Side-chain substitutions in a nanobody against dTTP/UTP pyrophosphatase

The target is dTTP/UTP pyrophosphatase from Nitrosomonas europaea: MITPAGNCIYLASRSARRRDLLKQIGIRHNILLMREALSRPADVDETPLPEESPADYVYRITHTKSEAGWLRLKQRGLPLLPVLAADTTVVLDGRILGKPQDIGHAEEMLHALSGQEHQVYTAVGLTFQGQTRLRLSTTTVRFRDISPREIQAYIASGEPHDKAGAYAIQGKAAAFIINIDGSYSGVVGLPLFETSQLLEETGISVF

The starting nanobody, numbered sequentially along its chain, is: QVQLVESGGGLVQPGRSLRLSCAASGYTISKDYMAWYRQAPGKQRELVASISSRGRTNYADSVKGRFTISRDNGKNTVYLQMNSLKPEDTAVYYCNVLLMRYWGQGTQVTVSS

This is the structural model for those sequences.
Amino acid sequence: MITPAGNCIYLASRSARRRDLLKQIGIRHNILLMREALSRPADVDETPLPEESPADYVYRITHTKSEAGWLRLKQRGLPLLPVLAADTTVVLDGRILGKPQDIGHAEEMLHALSGQEHQVYTAVGLTFQGQTRLRLSTTTVRFRDISPREIQAYIASGEPHDKAGAYAIQGKAAAFIINIDGSYSGVVGLPLFETSQLLEETGISVF
Amino acid sequence: QVQLVESGGGLVQPGRSLRLSCAASGYTISKDYMAWYRQAPGKQRELVASISSRGRTNYADSVKGRFTISRDNGKNTVYLQMNSLKPEDTAVYYCNVLLMRYWGQGTQVTVSS
């Protein structure tokens, strides 16, 4: 087994939360930026396929991101270190909840999530030397009843912006959560247990 | 084409009841959360009631105990039973397929003596 030089990886994600989680476990990393679909095709199409299960969806997107990142390393002549990618989705009654399109959409999502359980799926993938390995974290999150006034106040905070399911567990939405069953770091956006297992397979240890 | 058509609105005296209906066509609502919103003149649109695909309901505090949302998936229809109506219930009431963002054109409810 060939180990990566310097025990460093690339993180193929713009998420500050995922970067913070890698820092939390002491993993050295460089950010690998992927193209977004503004003036040219995005590196990864994140559109769900018809009738695609949430698990299949996050697996497919994570696999695609991780391999696209590896290709980018080769194209840019960068050091061929492992590429880590992840994708997170919120699932309510089998329906994928993406990022809110606007304030009204965020309100609809929070009304739908109020007073019940939902799942958060996060897949993590690592591509190294032409091989991609994936892990899935699934967490059940239970929300208390959230009043219309509380939903409006939470939306006004700006926290729902750019978050799957219109919330972030690390912020004020923690006050809505009665219980989680699964991985806290998975809900945040990078399941650290699964990530550590993938890294160990390449010779990179948390400890 | 998806259409949501509300009906059952009107002018009523305080303390009376109305039943609103929302019939969907071009889209089957059986697996969706359905909601009633209302908007009074000069005010923001607010959620009144919602019902999940499995029948779990939620209500705004201002209508709890007076309004009942229900659904008949066989008729592709959602209802709002509004009892003990008050002048402050005066608004245009809208039916919505929650999360899919399909809206009806609304039905006027006016509560006035």

All structures and binding effects described here are predicted by computation rather than measured in a laboratory.

Step 1. The substitution S53->A in CDR2 is predicted to be tolerated. The serine only grazes target D93, and alanine makes no lasting contact, so removing the hydroxyl appears to cost little. The starting design remains the current lead.

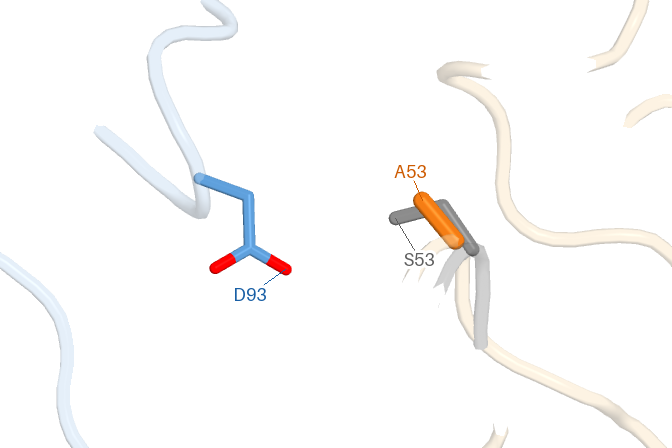
S53->A beside target D93, with the old side chain in gray, the new one in orange and target residues in blue. In every panel, a dashed line is a polar contact in that particular model; the description keeps to bonds found in a majority of the models.

Step 2. Together, R54->G in CDR2 and R101->Q in CDR3 are predicted to be severely damaging. In the lead, R54 forms a salt bridge with target D93. Binder R101 forms salt bridges with target D102 and E108, hydrogen-bonds to target Q101 and lies against H105. The variant has no reliable pose, plausibly because two positive charges facing acidic residues are gone, though their shares cannot be separated.

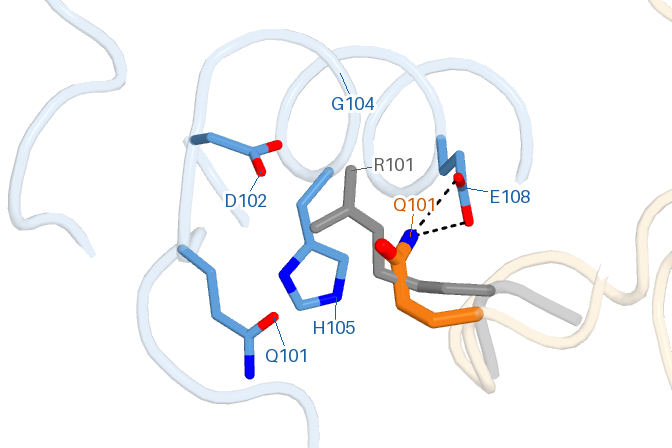
R101->Q with target Q101, D102, H105 and E108.

Step 3. Severe damage is predicted when D32->Y in CDR1 accompanies R56->N in CDR2. D32 normally pairs with the charge of target R95, while R56 hydrogen-bonds to the backbone of target S114 and rests on Q116. Tyrosine cannot form that salt bridge, and asparagine lacks arginine's reach. Either could explain why the complex cannot be modelled with confidence.

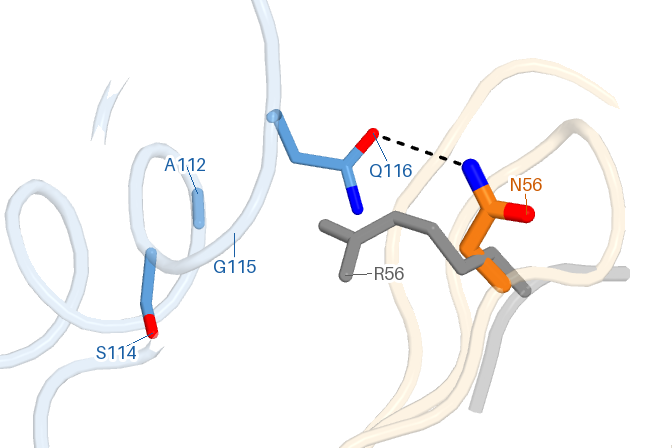
R56->N near target S114, G115 and Q116.

Step 4. On its own, R56->E is predicted to be damaging. Glutamate still lies against target Q116 and now hydrogen-bonds to it, but the bond to the S114 backbone disappears. Arginine can donate a hydrogen bond to a backbone carbonyl and glutamate cannot. The reversed charge may also suit this loop region poorly.

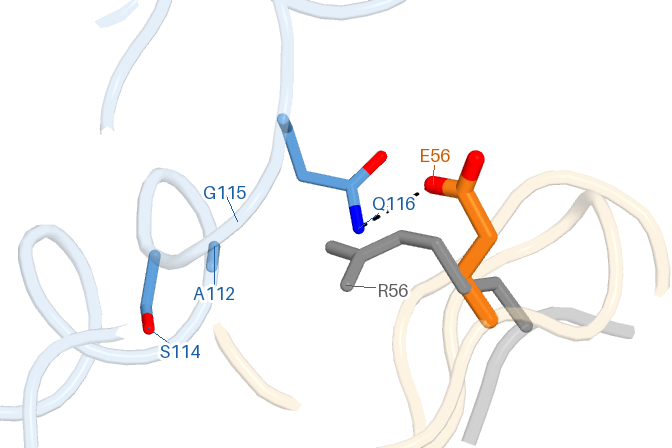
R56->E near target S114, G115 and Q116.

Step 5. R101->Y is predicted to be highly damaging. Tyrosine could in principle pack against target H105, but it has no charge to offer D102 and E108, and no dependable pose emerges. This single substitution suggests that bulk and a polar tip cannot replace the arginine's salt bridges.

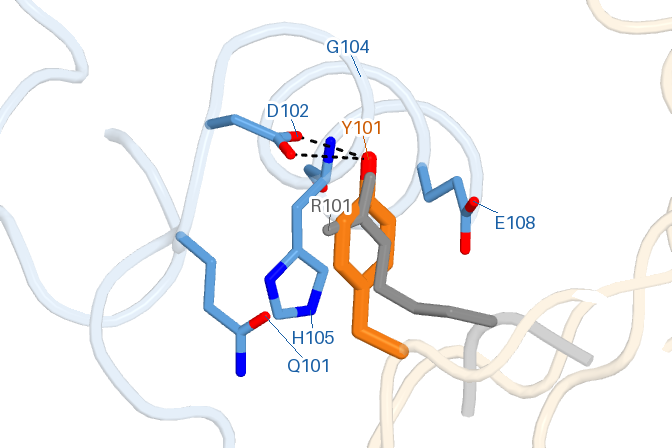
R101->Y with target Q101, D102, H105 and E108.

Step 6. In CDR3, L99->R is predicted to be tolerated. Leucine packs against target L97, E108, M109 and A112, and its backbone bonds to E108. Arginine instead lies against target R95, bringing like charges close, in a shifted pose. Binder L98 takes up packing on L97 and M109, and S53 bonds to D93, while binder Y33 loses its packing on L92 and its bonds to D93 and Q116. These changes may roughly cancel, and the lead is unchanged.

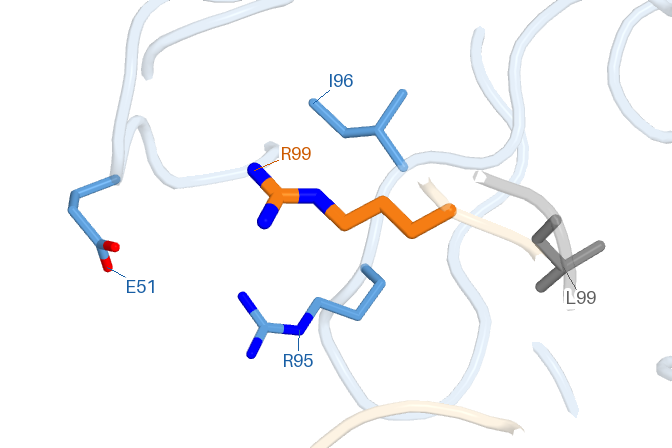
L99->R near target E51, R95 and I96, with the old binder superimposed on the new pose.

Step 7. The substitution R56->K is predicted to be tolerated. Lysine gives up the contacts with target S114 and Q116, but packs on G115 and forms a salt bridge with D145. Binder S53 also gains a bond to D93. Set beside the glutamate result, this suggests that a long, positive side chain suits position 56, even if its partners vary. The lead keeps arginine.

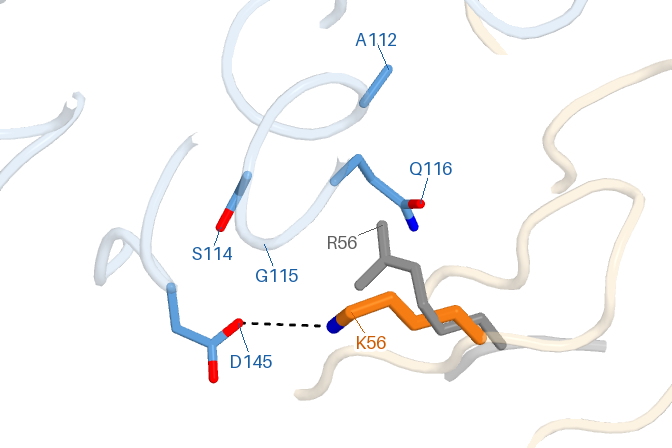
R56->K among target S114, G115, Q116 and D145.

Step 8. A damaging effect is predicted for R101->S. Serine is neutral and probably too short to span target Q101, D102, H105 and E108, and the variant's placement is uncertain. The penalty is smaller than with tyrosine, but again points to the lost charge.

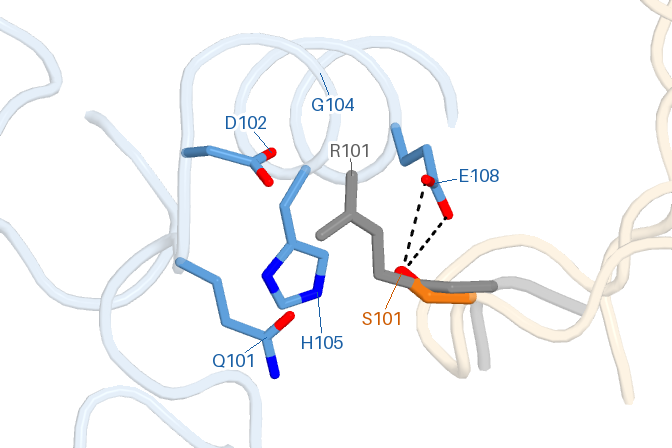
R101->S with target Q101, D102, H105 and E108.

Step 9. Combining D32->Y with R56->Q is predicted to be severely damaging. Binder position 32 loses the charge that pairs with target R95, position 56 by the S114 loop becomes neutral, and no trustworthy pose remains. Glutamine's extra length over asparagine brings no rescue. D32->Y is common to this step and step 3, which makes it a suspect without isolating it.

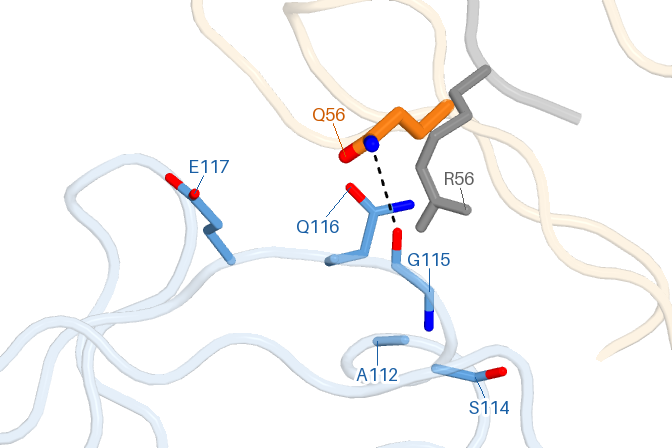
R56->Q near target S114, G115, Q116 and E117.

Step 10. R101->T is predicted to be strongly damaging. Like serine, threonine offers a short hydroxyl-bearing side chain where arginine bridged target D102 and E108. With no reliable model of the complex, the contacts cannot explain why it fares worse than serine.

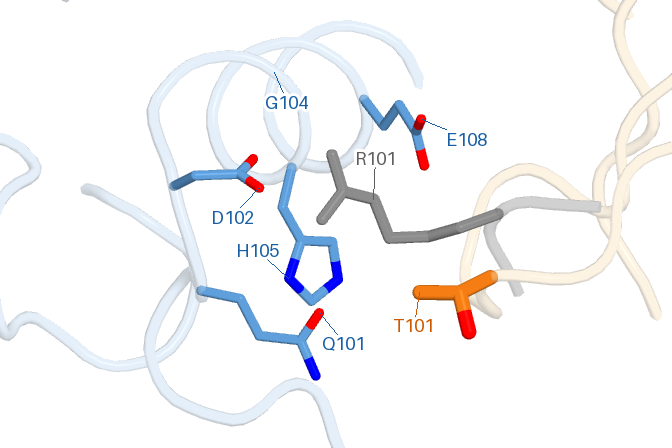
R101->T with target Q101, D102, H105 and E108.

Step 11. The pair R54->S and L98->I is predicted to be damaging. Serine removes the charge facing target D93. In CDR3, isoleucine stays hydrophobic but branches nearer the backbone, which could disturb the fit that leucine makes against E108 and A112 on the target helix. The pose is uncertain, and this step alone cannot apportion the loss.

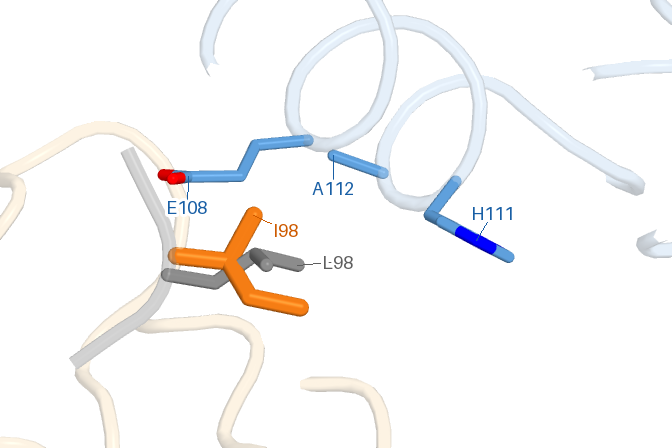
L98->I beside target E108, H111 and A112.

Step 12. L99->F with R101->D is predicted to be highly damaging. Phenylalanine adds bulk where leucine meets target L97, M109 and A112, while aspartate puts a negative charge where arginine paired with D102 and E108. No convincing pose results. Repulsion is a plausible cause given the other substitutions at 101, but phenylalanine's part is unknown.

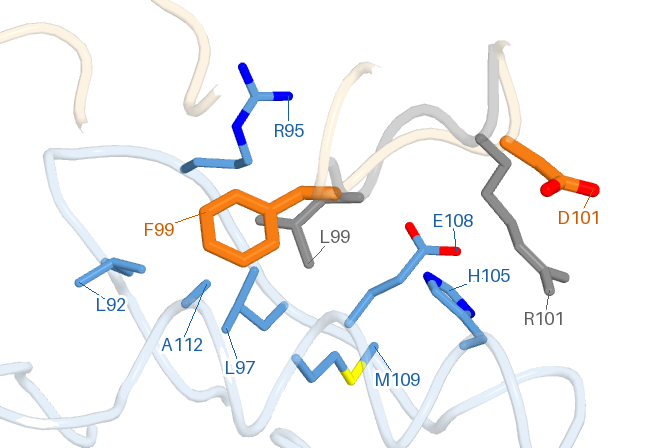
L99->F and R101->D near target L97, H105, E108 and M109, with the variant superimposed on the earlier design's pose.

Step 13. Made alone, R54->S is predicted to be tolerated. The salt bridge with target D93 disappears and serine finds no stable partner, so that bridge seems dispensable. The damage in step 11 therefore probably comes from L98->I, alone or in combination. The starting design is still the current lead.

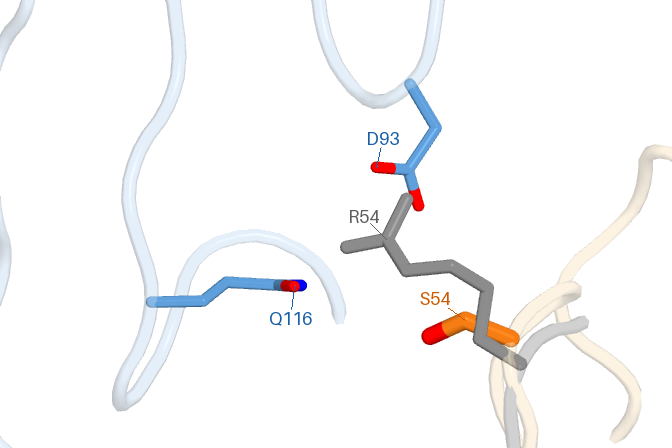
R54->S near target D93 and Q116.

Step 14. In CDR1, Y33->S is predicted to be strongly advantageous. Tyrosine packs on target L92, A112 and Q116 and hydrogen-bonds to D93 and Q116, whereas serine touches only A112. New hydrogen bonds appear elsewhere, from binder Y27 to target R95, from S53 to D93, and from N58 to the backbone of I146. Binder R56 leaves Q116, and L99 loses its backbone bond to E108. The ring, despite its contacts, may have kept the surrounding loops from settling against the target. This variant becomes the current lead.

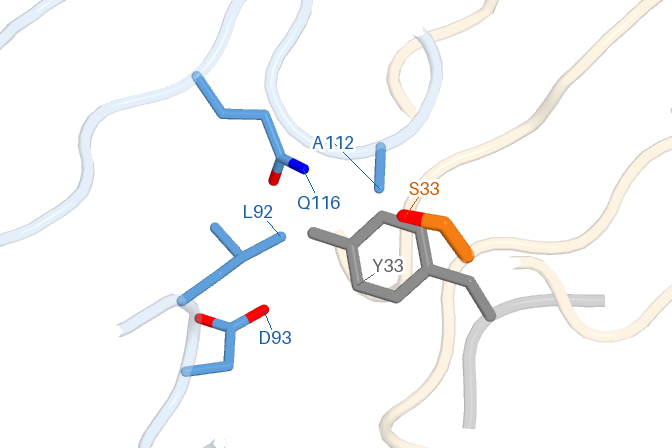
Y33->S among target L92, D93, A112 and Q116.

Step 15. Added to this lead, S52->F in CDR2 and L99->H are predicted to be severely damaging. Phenylalanine extends serine's contact with target Q116 to H111 and A112. Histidine gains a backbone bond to H105 and keeps leucine's packing on L97, but loses L92, M109 and A112. Binder R56 bonds to the S114 backbone, and N58 trades its I146 bond for packing on H111. Binder S33 leaves A112, and R101 loses its bond to target Q101. The two rings may crowd the helix face, though neither can be blamed individually.

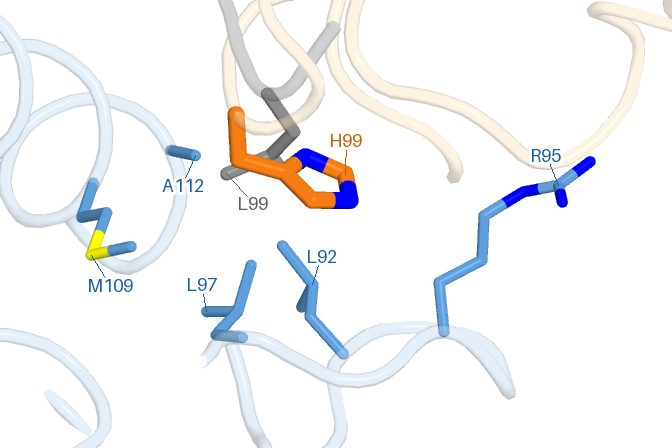
L99->H near target L92, L97, M109 and A112.

Step 16. S52->T together with L99->A is predicted to be advantageous. Threonine preserves the packing on target Q116. Alanine keeps only M109 of leucine's packing partners, but its backbone hydrogen-bonds to H105 and E108. Binder Y27 also packs on R95, and S33 bonds to Q116. A smaller residue may let CDR3 approach the helix more closely, although the gain belongs to the pair. Both substitutions are carried forward.

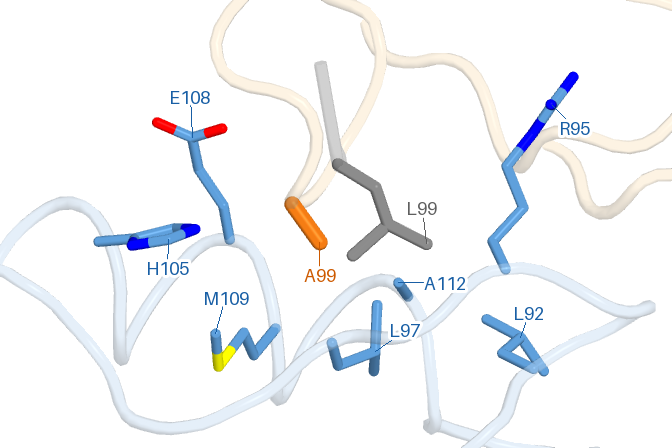
L99->A near target L97, H105, E108 and M109.

The best design carries Y33->S, S52->T and L99->A, and is predicted with a confidently modelled interface to be a large improvement on the start: QVQLVESGGGLVQPGRSLRLSCAASGYTISKDSMAWYRQAPGKQRELVASITSRGRTNYADSVKGRFTISRDNGKNTVYLQMNSLKPEDTAVYYCNVLAMRYWGQGTQVTVSS

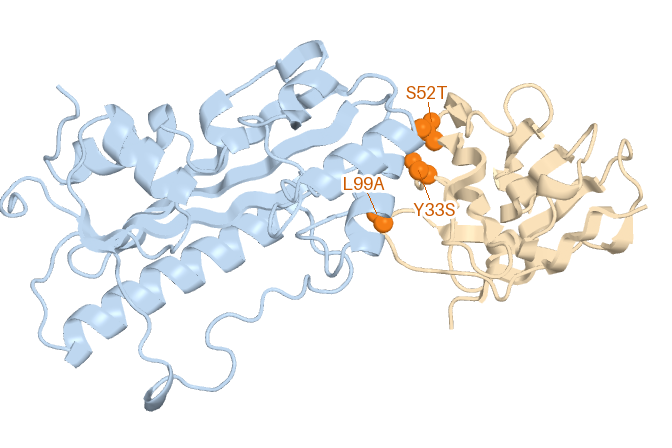
The final complex, with the target in pale blue, the binder in pale orange and the side chains that differ from the start as orange spheres.

Against this target, the predictions favor complementary charges around a compact center. The clearest preference is for binder R101, which engages target Q101, D102, H105 and E108. Every variant lacking it fares worse. Position 56 favors arginine or lysine, able to reach target D145. Binder D32 joins Y27, T28 and M100 around target R95 and seems worth keeping, though it is never changed alone. The salt bridge from R54 to target D93 appears optional.

At the target helix, the models favor leucine at binder position 98, against E108, H111 and A112, with framework L47 also on H111. They favor small residues nearby: serine at 33 and, as a pair, threonine at 52 and alanine at 99. Position 99 has some latitude, since arginine is tolerated there in a shifted pose. The predictions argue against removing the charge at 101, placing an acid at 56 or keeping tyrosine at 33. Less certainly, they also argue against isoleucine at 98 and aromatic rings at 32, 52 and 99.